Scientist: The target is the cyanobacterial heterocyst frequency control protein PatD: MLPKSHFPLLSDWLNLLVEFQKIFTSNSDDIDQIFSQWRKIQNYLQTEIMTFEENNIDISAFPQWQSWQRETHRYWKLINTELLFWKSSVSPSTKQKRKESVLQHLQGMIQLTIKNQ
The starting antibody Fv is: VH: EVQLQESGPSLVKPSQTLSLTCSVTGDSVTSGYRSWIRKFPGNKLEYMGYISSGGPTTYHPSLKSRISITRDTSKNQYYLQLNSVTTEDTATYYCARGYGEYWGQGTSVTVSS VL: DIVLTQSPATLSVTPGDSVSLSCRASQSAKGGIHWYQQKSHESPRLLIKYADERVSGIPSRFSGSGSGTDFTLSINSVETEDFGMYFCQQLFKSPFTFGGGTKLEIK

Backbone model:
Amino acid sequence: MLPKSHFPLLSDWLNLLVEFQKIFTSNSDDIDQIFSQWRKIQNYLQTEIMTFEENNIDISAFPQWQSWQRETHRYWKLINTELLFWKSSVSPSTKQKRKESVLQHLQGMIQLTIKNQ
Amino acid sequence: EVQLQESGPSLVKPSQTLSLTCSVTGDSVTSGYRSWIRKFPGNKLEYMGYISSGGPTTYHPSLKSRISITRDTSKNQYYLQLNSVTTEDTATYYCARGYGEYWGQGTSVTVSS
Amino acid sequence: DIVLTQSPATLSVTPGDSVSLSCRASQSAKGGIHWYQQKSHESPRLLIKYADERVSGIPSRFSGSGSGTDFTLSINSVETEDFGMYFCQQLFKSPFTFGGGTKLEIK
Repeated sequence: MLPKSHFPLLSDWLNLLVEFQKIFTSNSDDIDQIFSQWRKIQNYLQTEIMTFEENNIDISAFPQWQSWQRETHRYWKLINTELLFWKSSVSPSTKQKRKESVLQHLQGMIQLTIKNQ
Repeated sequence: EVQLQESGPSLVKPSQTLSLTCSVTGDSVTSGYRSWIRKFPGNKLEYMGYISSGGPTTYHPSLKSRISITRDTSKNQYYLQLNSVTTEDTATYYCARGYGEYWGQGTSVTVSS
Repeated sequence: DIVLTQSPATLSVTPGDSVSLSCRASQSAKGGIHWYQQKSHESPRLLIKYADERVSGIPSRFSGSGSGTDFTLSINSVETEDFGMYFCQQLFKSPFTFGGGTKLEIK
């Protein structure tokens, strides 16, 4: 569990992920909206999570923060790859399977965030 | 010593855009999060949103369609733009560091025809 | 949204009294509560971070406690300079809502 000073960052990150889940689940034909939200997630990860400075963290919690950063980034990479495969899929059955894989990994990243609140 | 100072109009007409400036001294505008908070008549406070040190913004969901927070690092300032205001936007507006660690003096804004 | 309910709305005391101000959350905010003081014609001042961490420069007569849904700001031996409004804010779940405030006034 990360320190209390991370509560606002984790809450904002979770909201970005849940909003993407909502969009992707209910409106999978709107490619522009889906990738617009995914770019917001990518930007937040790169600028706020992966570059979060040590002086904003209790030093005793820094290894836990780094572990969370790495695991979160790994999920992002997995989902990003699956999302691109989903986008390029032509067969309806393949596209649905890829959508389900994206949602599964997304749920994993959401739970990772909740677990660290 | 870090200081935050709001500036902008005290009166705005309904349907117009409210534009406020926060001037930061004693600290860089890119150091930490930079937020806007408002206090309505009746002592109700609302955290409007922020611009983070890296540049991403996060907004209160009820304002998301009409709020913009930006910054100018060369002037060491950041800004609130609130579109399509109504009388319900009448409030004292504060700029603040973080989620309320330091507050400006506040600027009273009335929305009235 | 997490709704914060502060009680009492007004607290009338004599300098030297010790008081407790309540902030109750509609769902767990864990330890993500800040406490602010706002005196007449002044900007809010942060007193307590994350339920129990007093900000540097805040007198030791101020303390915070609580976790989950029930949080308390305590003032030991109220001084005349302490009268004013007190607000809690939760920073656990966006949007980061405020309580309605408690007015601390002289009896």
Where do they meet?

Colleague: On a mostly helical surface. All the structures and outcomes here are computed, not measured. H: and L: mark the antibody's heavy and light chains, each numbered sequentially, and unprefixed residues are the target's.

The light chain covers K4, S5, F7, P8, S11 and Q117. The heavy chain also touches P8, hydrogen-bonds to D12 and E48, and rests against N43, Y44 and T47.

Scientist: What does L:Y50F/L:L91R do?

Colleague: Predicted affinity falls sharply. Originally, L:Y50 in CDR-L2 lies against K4 and S5, and L:L91 in CDR-L3 against P8. The variant has no reliable placement. Arginine may suit the nonpolar P8 ring poorly, but either change could be responsible.

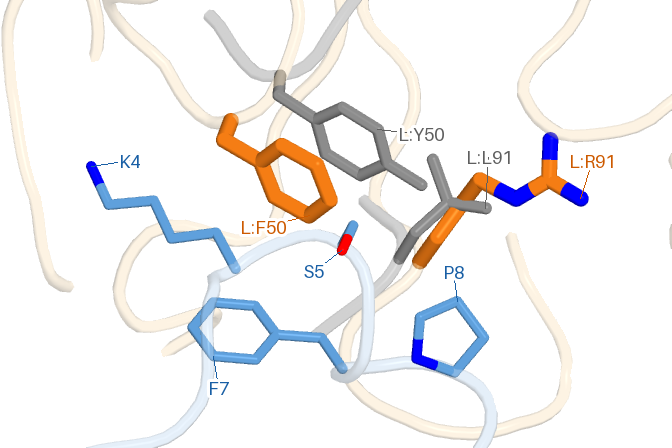
L:Y50F with target K4, S5, F7 and P8, showing the old side chain in gray, the new in orange and the target's residues in blue. Dashes in these pictures mark polar contacts in a single prediction; a bond that most other predictions lack is treated as absent in the text.

Scientist: And H:S53R?

Colleague: The modelled interaction gets stronger, making this the current lead. In CDR-H2, serine only grazes E48, whereas the long, positive arginine forms a salt bridge with it. That probably outweighs losing the H:S52 hydrogen bond to E48 and the L:F96 contact with D12.

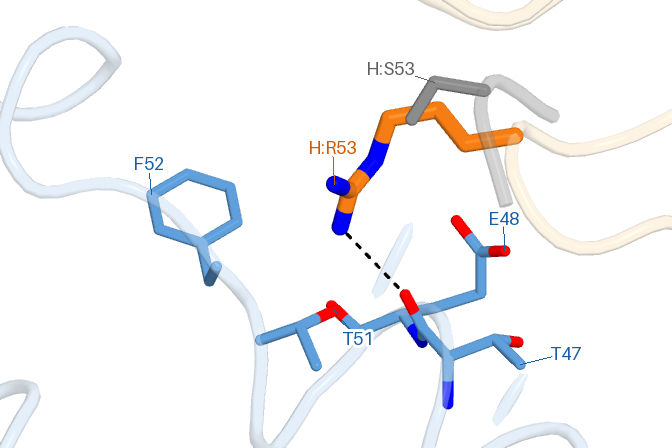
H:S53R with target T47, E48, T51 and F52.

Scientist: Next door, what about H:G54S?

Colleague: It comes out behind the current lead in the prediction. Glycine's backbone hydrogen-bonds to E48, while serine loses that bond and leans on T47. The loop may need a shape that glycine adopts most easily.

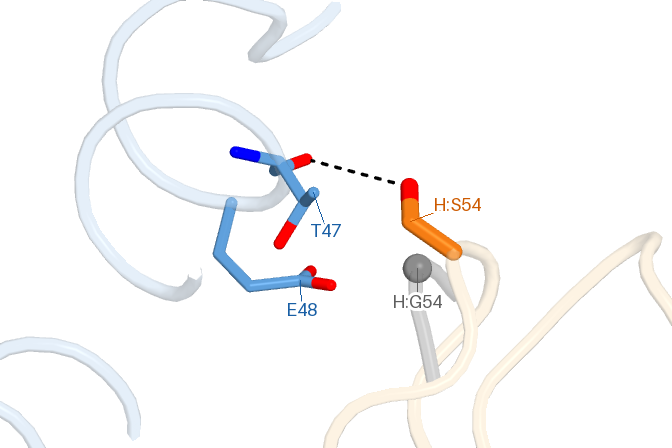
H:G54S with target T47 and E48.

Scientist: How does H:G54Q/L:K93L fare?

Colleague: It is predicted to weaken binding greatly. It replaces that same glycine and a CDR-L3 lysine that just brushes S11. The resulting complex is too uncertain to show which matters.

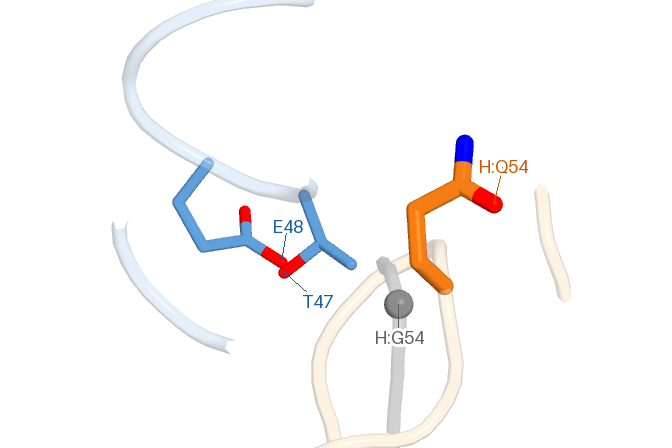
H:G54Q with target T47 and E48.

Scientist: What happens with H:Y50F/L:G31N?

Colleague: Predicted affinity drops steeply. Phenylalanine lacks the hydroxyl that lets H:Y50, in CDR-H2, hydrogen-bond to D12, and asparagine adds bulk to CDR-L1 near K4 and F7. Both are plausible causes, but no dependable structure emerges.

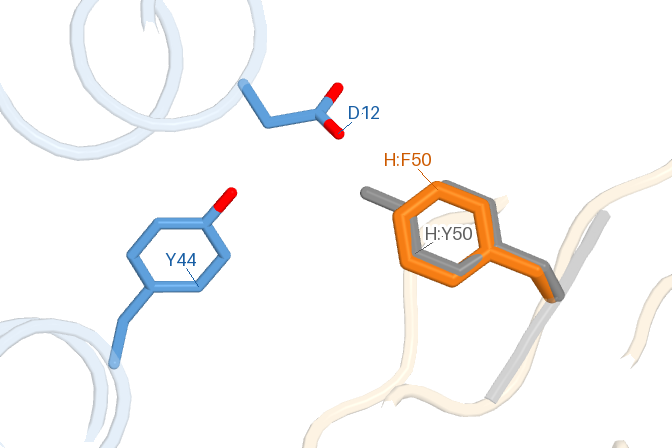
H:Y50F with target D12 and Y44.

Scientist: And two aspartates, H:G54D/L:F92D?

Colleague: The modelled interaction gets much weaker. The variant's placement is unclear, but one acid replaces the glycine beside negative E48, and the other replaces a CDR-L3 ring lying against F7 and Q117. Charge repulsion and lost packing could both contribute.

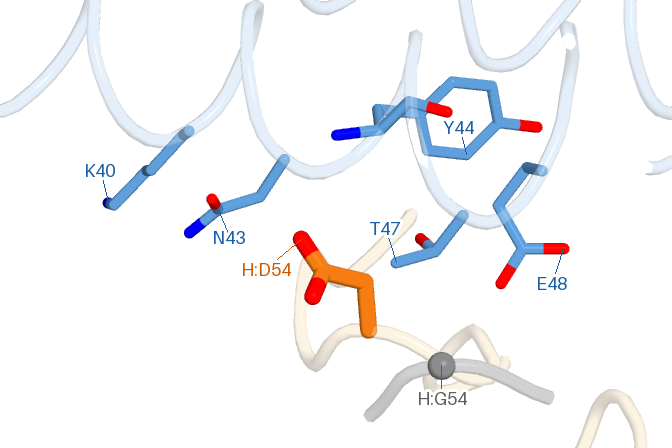
H:G54D with target K40, N43, Y44, T47 and E48.

Scientist: What about L:K30P alone?

Colleague: It comes out far behind in the prediction, with no trustworthy binding geometry. This CDR-L1 lysine lies along F7 and Q117 and hydrogen-bonds to the Q117 backbone. Proline has neither its reach nor a hydrogen-bond donor, and may distort the loop.

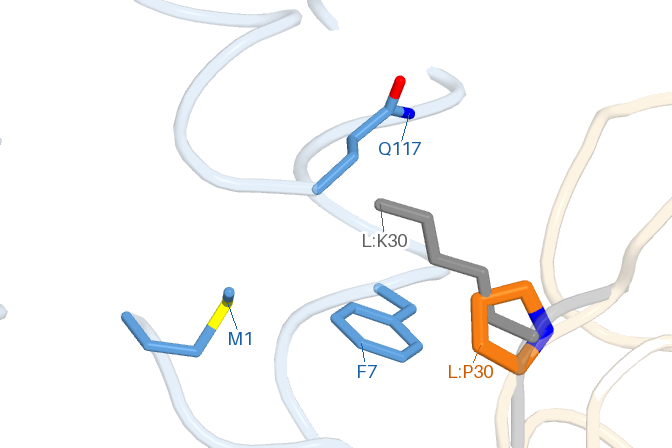
L:K30P with target M1, F7 and Q117.

Scientist: How about H:Y50F/L:S94D?

Colleague: Predicted affinity falls a long way, and the arrangement is unresolved. The hydroxyl facing D12 is gone again. L:S94 in CDR-L3, whose backbone bonds to S11, becomes an acid near D12 and might be repelled. Their effects can't be separated.

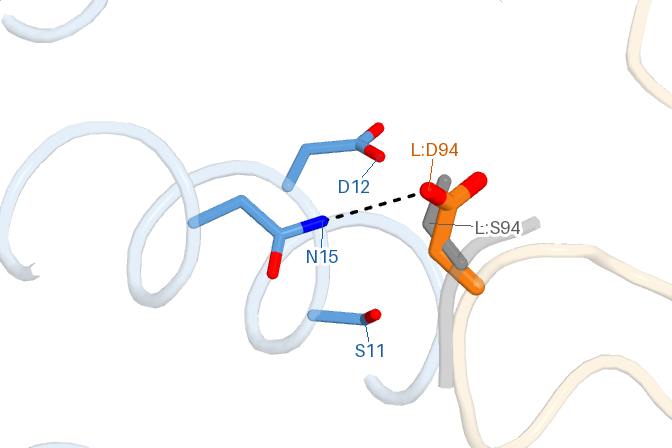
L:S94D with target S11, D12 and N15.

Scientist: What does H:G54V give?

Colleague: A weaker modelled interaction. Like serine, valine touches T47 and gives up the backbone bond to E48. H:Y33 gains a hydrogen bond to E48, apparently without making up the loss.

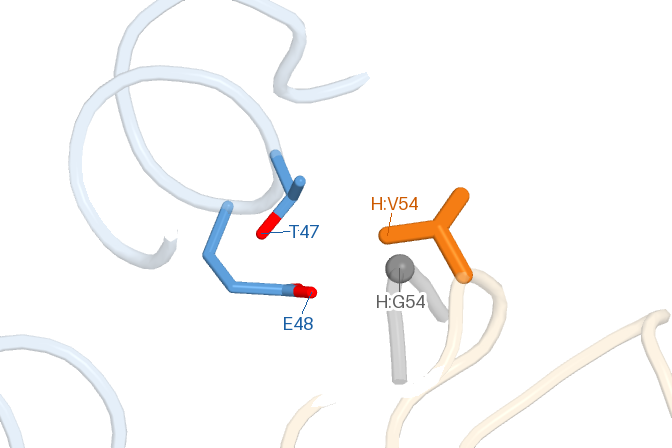
H:G54V with target T47 and E48.

Scientist: And H:Y99I/L:F92M?

Colleague: The pair is predicted to weaken binding. Isoleucine in CDR-H3 still meets P8, and methionine still meets F7 and Q117, so the contacts don't explain it. Flat aromatic rings may simply fit these surfaces better.

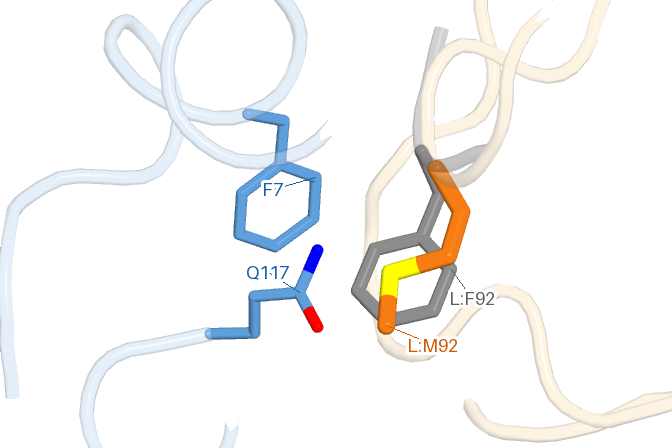
L:F92M with target F7 and Q117.

Scientist: What about H:Y99S/L:A29N?

Colleague: Predicted affinity falls. Serine loses tyrosine's contact with P8, while the CDR-L1 asparagine only skims F7, as alanine does. H:Y33 picks up P8, but L:L91 leaves it, and the bonds from L:Y50 and L:D52 to K4 disappear. The pair seems to loosen that end of the site.

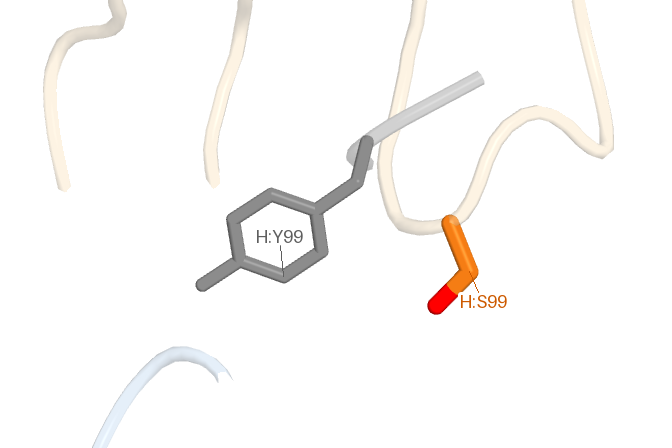
H:Y99S, with the old binder overlaid on the new pose and no target residue near enough to draw.

Scientist: How does L:G31A compare?

Colleague: It comes out about level in the prediction, so the current lead stays. Alanine, like glycine, hardly reaches K4 or F7. L:E53 gains a salt bridge to K4, with no evident net benefit.

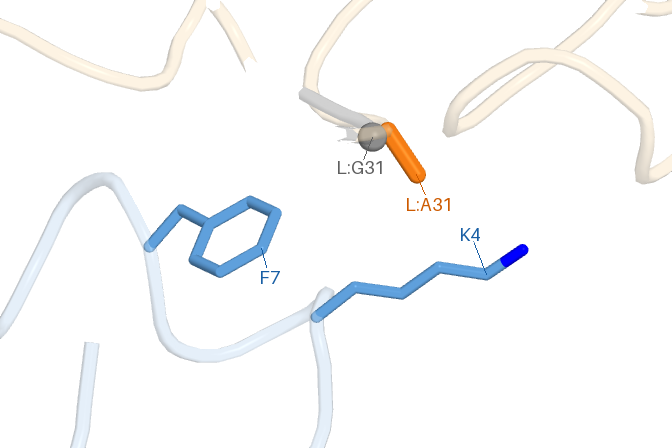
L:G31A with target K4 and F7.

Scientist: And H:Y33W/L:F92L?

Colleague: It is predicted to weaken binding severely, and no convincing complex forms. H:Y33 in CDR-H1 sits at the fringe of L9, Y44 and E48, where tryptophan may be too large. Leucine also removes the ring against F7, so the cause is ambiguous.

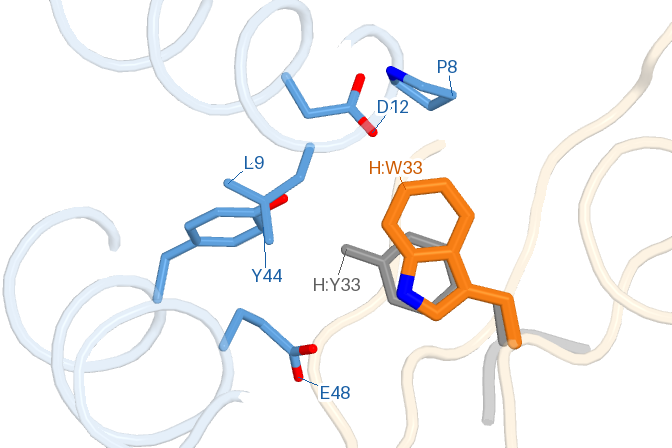
H:Y33W with target P8, L9, D12, Y44 and E48.

Scientist: What happens with H:Y50E/H:G54P?

Colleague: The modelled interaction gets weaker. Glutamate replaces a hydrogen bond to D12 with a like charge close by. Proline touches N43, Y44, T47 and E48 but has no backbone NH to donate. New bonds from H:Y99 to D12 and H:K64 to E19 apparently don't compensate.

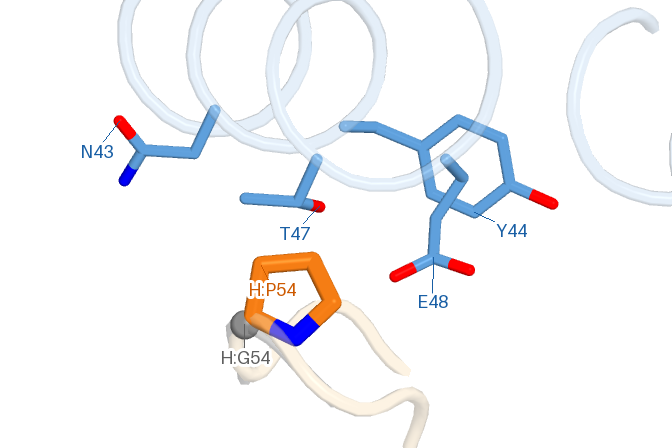
H:G54P with target N43, Y44, T47 and E48, the old binder overlaid on the new pose.

Scientist: How about H:Y33S/H:P56F?

Colleague: Predicted affinity rises, and this becomes the current lead. In CDR-H2, proline touches only Y44 by this stage, while phenylalanine spans D12, L16 and Y44. H:S33 makes no lasting contact, but H:S52 and H:T58 gain hydrogen bonds to E48 and D12, although some packing is lost elsewhere. The broader ring may help, as may the room serine leaves, and neither is tested alone.

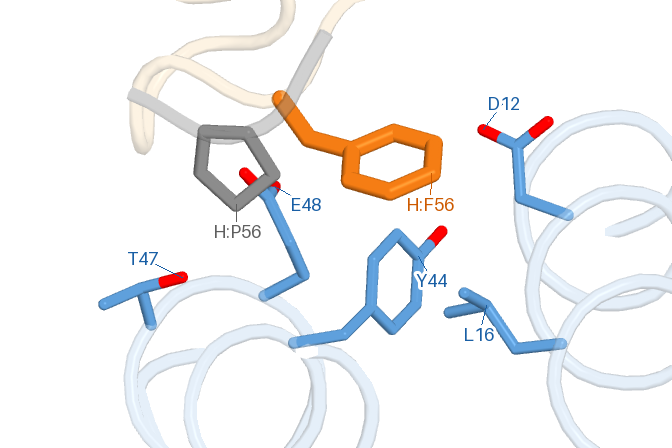
H:P56F with target D12, L16, Y44, T47 and E48.

Scientist: And H:S52H/L:Y50W?

Colleague: It comes out ahead in the prediction and takes over as the current lead. Histidine trades serine's hydrogen bond to E48 for one to D12, and nestles against D12, Y44 and E48. Tryptophan loses tyrosine's backbone bond to K4 but extends its coverage from K4 and S5 to F7 and P8. The H:R53 salt bridge goes, while the backbones of H:G55 and H:F56 now bond to E48. Both larger rings plausibly fill space, though the credit can't be divided.

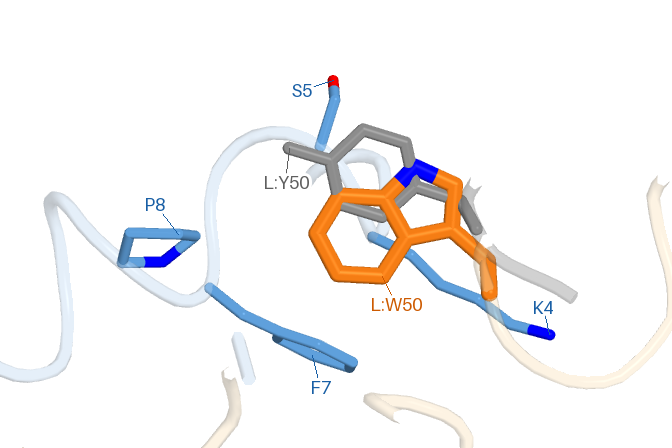
L:Y50W with target K4, S5, F7 and P8.

Scientist: What does L:G32F do?

Colleague: Predicted affinity falls heavily. Glycine in CDR-L1 is scarcely in contact with F7, whereas phenylalanine presses on K4 and F7. However, L:W50 loses F7 and P8, and L:F92 loses Q117. The new ring seems to crowd out better contacts.

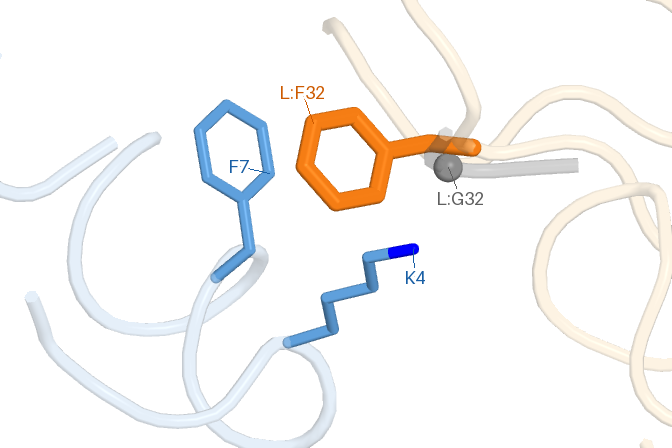
L:G32F with target K4 and F7.

Scientist: Which design is best overall?

Colleague: The one carrying H:Y33S/H:S52H/H:S53R/H:P56F/L:Y50W. It comes out far ahead of the start in the prediction, with a confidently modelled interface.

Its sequence is: VH: EVQLQESGPSLVKPSQTLSLTCSVTGDSVTSGSRSWIRKFPGNKLEYMGYIHRGGFTTYHPSLKSRISITRDTSKNQYYLQLNSVTTEDTATYYCARGYGEYWGQGTSVTVSS VL: DIVLTQSPATLSVTPGDSVSLSCRASQSAKGGIHWYQQKSHESPRLLIKWADERVSGIPSRFSGSGSGTDFTLSINSVETEDFGMYFCQQLFKSPFTFGGGTKLEIK

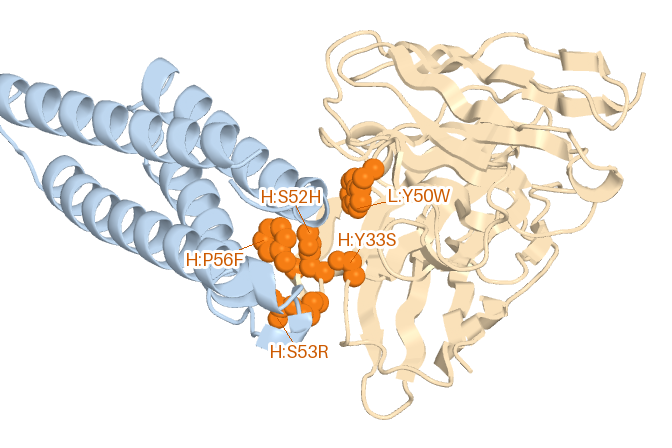
The whole final complex, with the target pale blue, the binder pale orange and side chains that differ from the start as orange spheres.

Scientist: So what does this target want from a binder?

Colleague: The predictions favor hydrogen-bond partners around its two acids. D12 takes H:Y50, H:H52, H:T58 and L:S94. E48 takes the backbone of H:G54, H:G55 and H:F56, with glycine preferred at H:54. Arginine suits H:53, where it ends up bonding to T51 and the E48 backbone.

They also favor aromatic rings on the less polar surfaces: H:F56 on L16 and Y44, L:W50 and L:F92 on F7, and H:Y99 and L:F96 on P8. L:K30 supplies a long donor reaching Q117, and small residues appear to suit H:33 and L:32.

Avoid replacing H:G54, putting proline at L:30 or adding bulk at L:32. Acids near D12 or E48, and removing the H:Y50 hydroxyl or the rings at H:99 and L:92, also look unfavorable, though that evidence comes only from paired changes.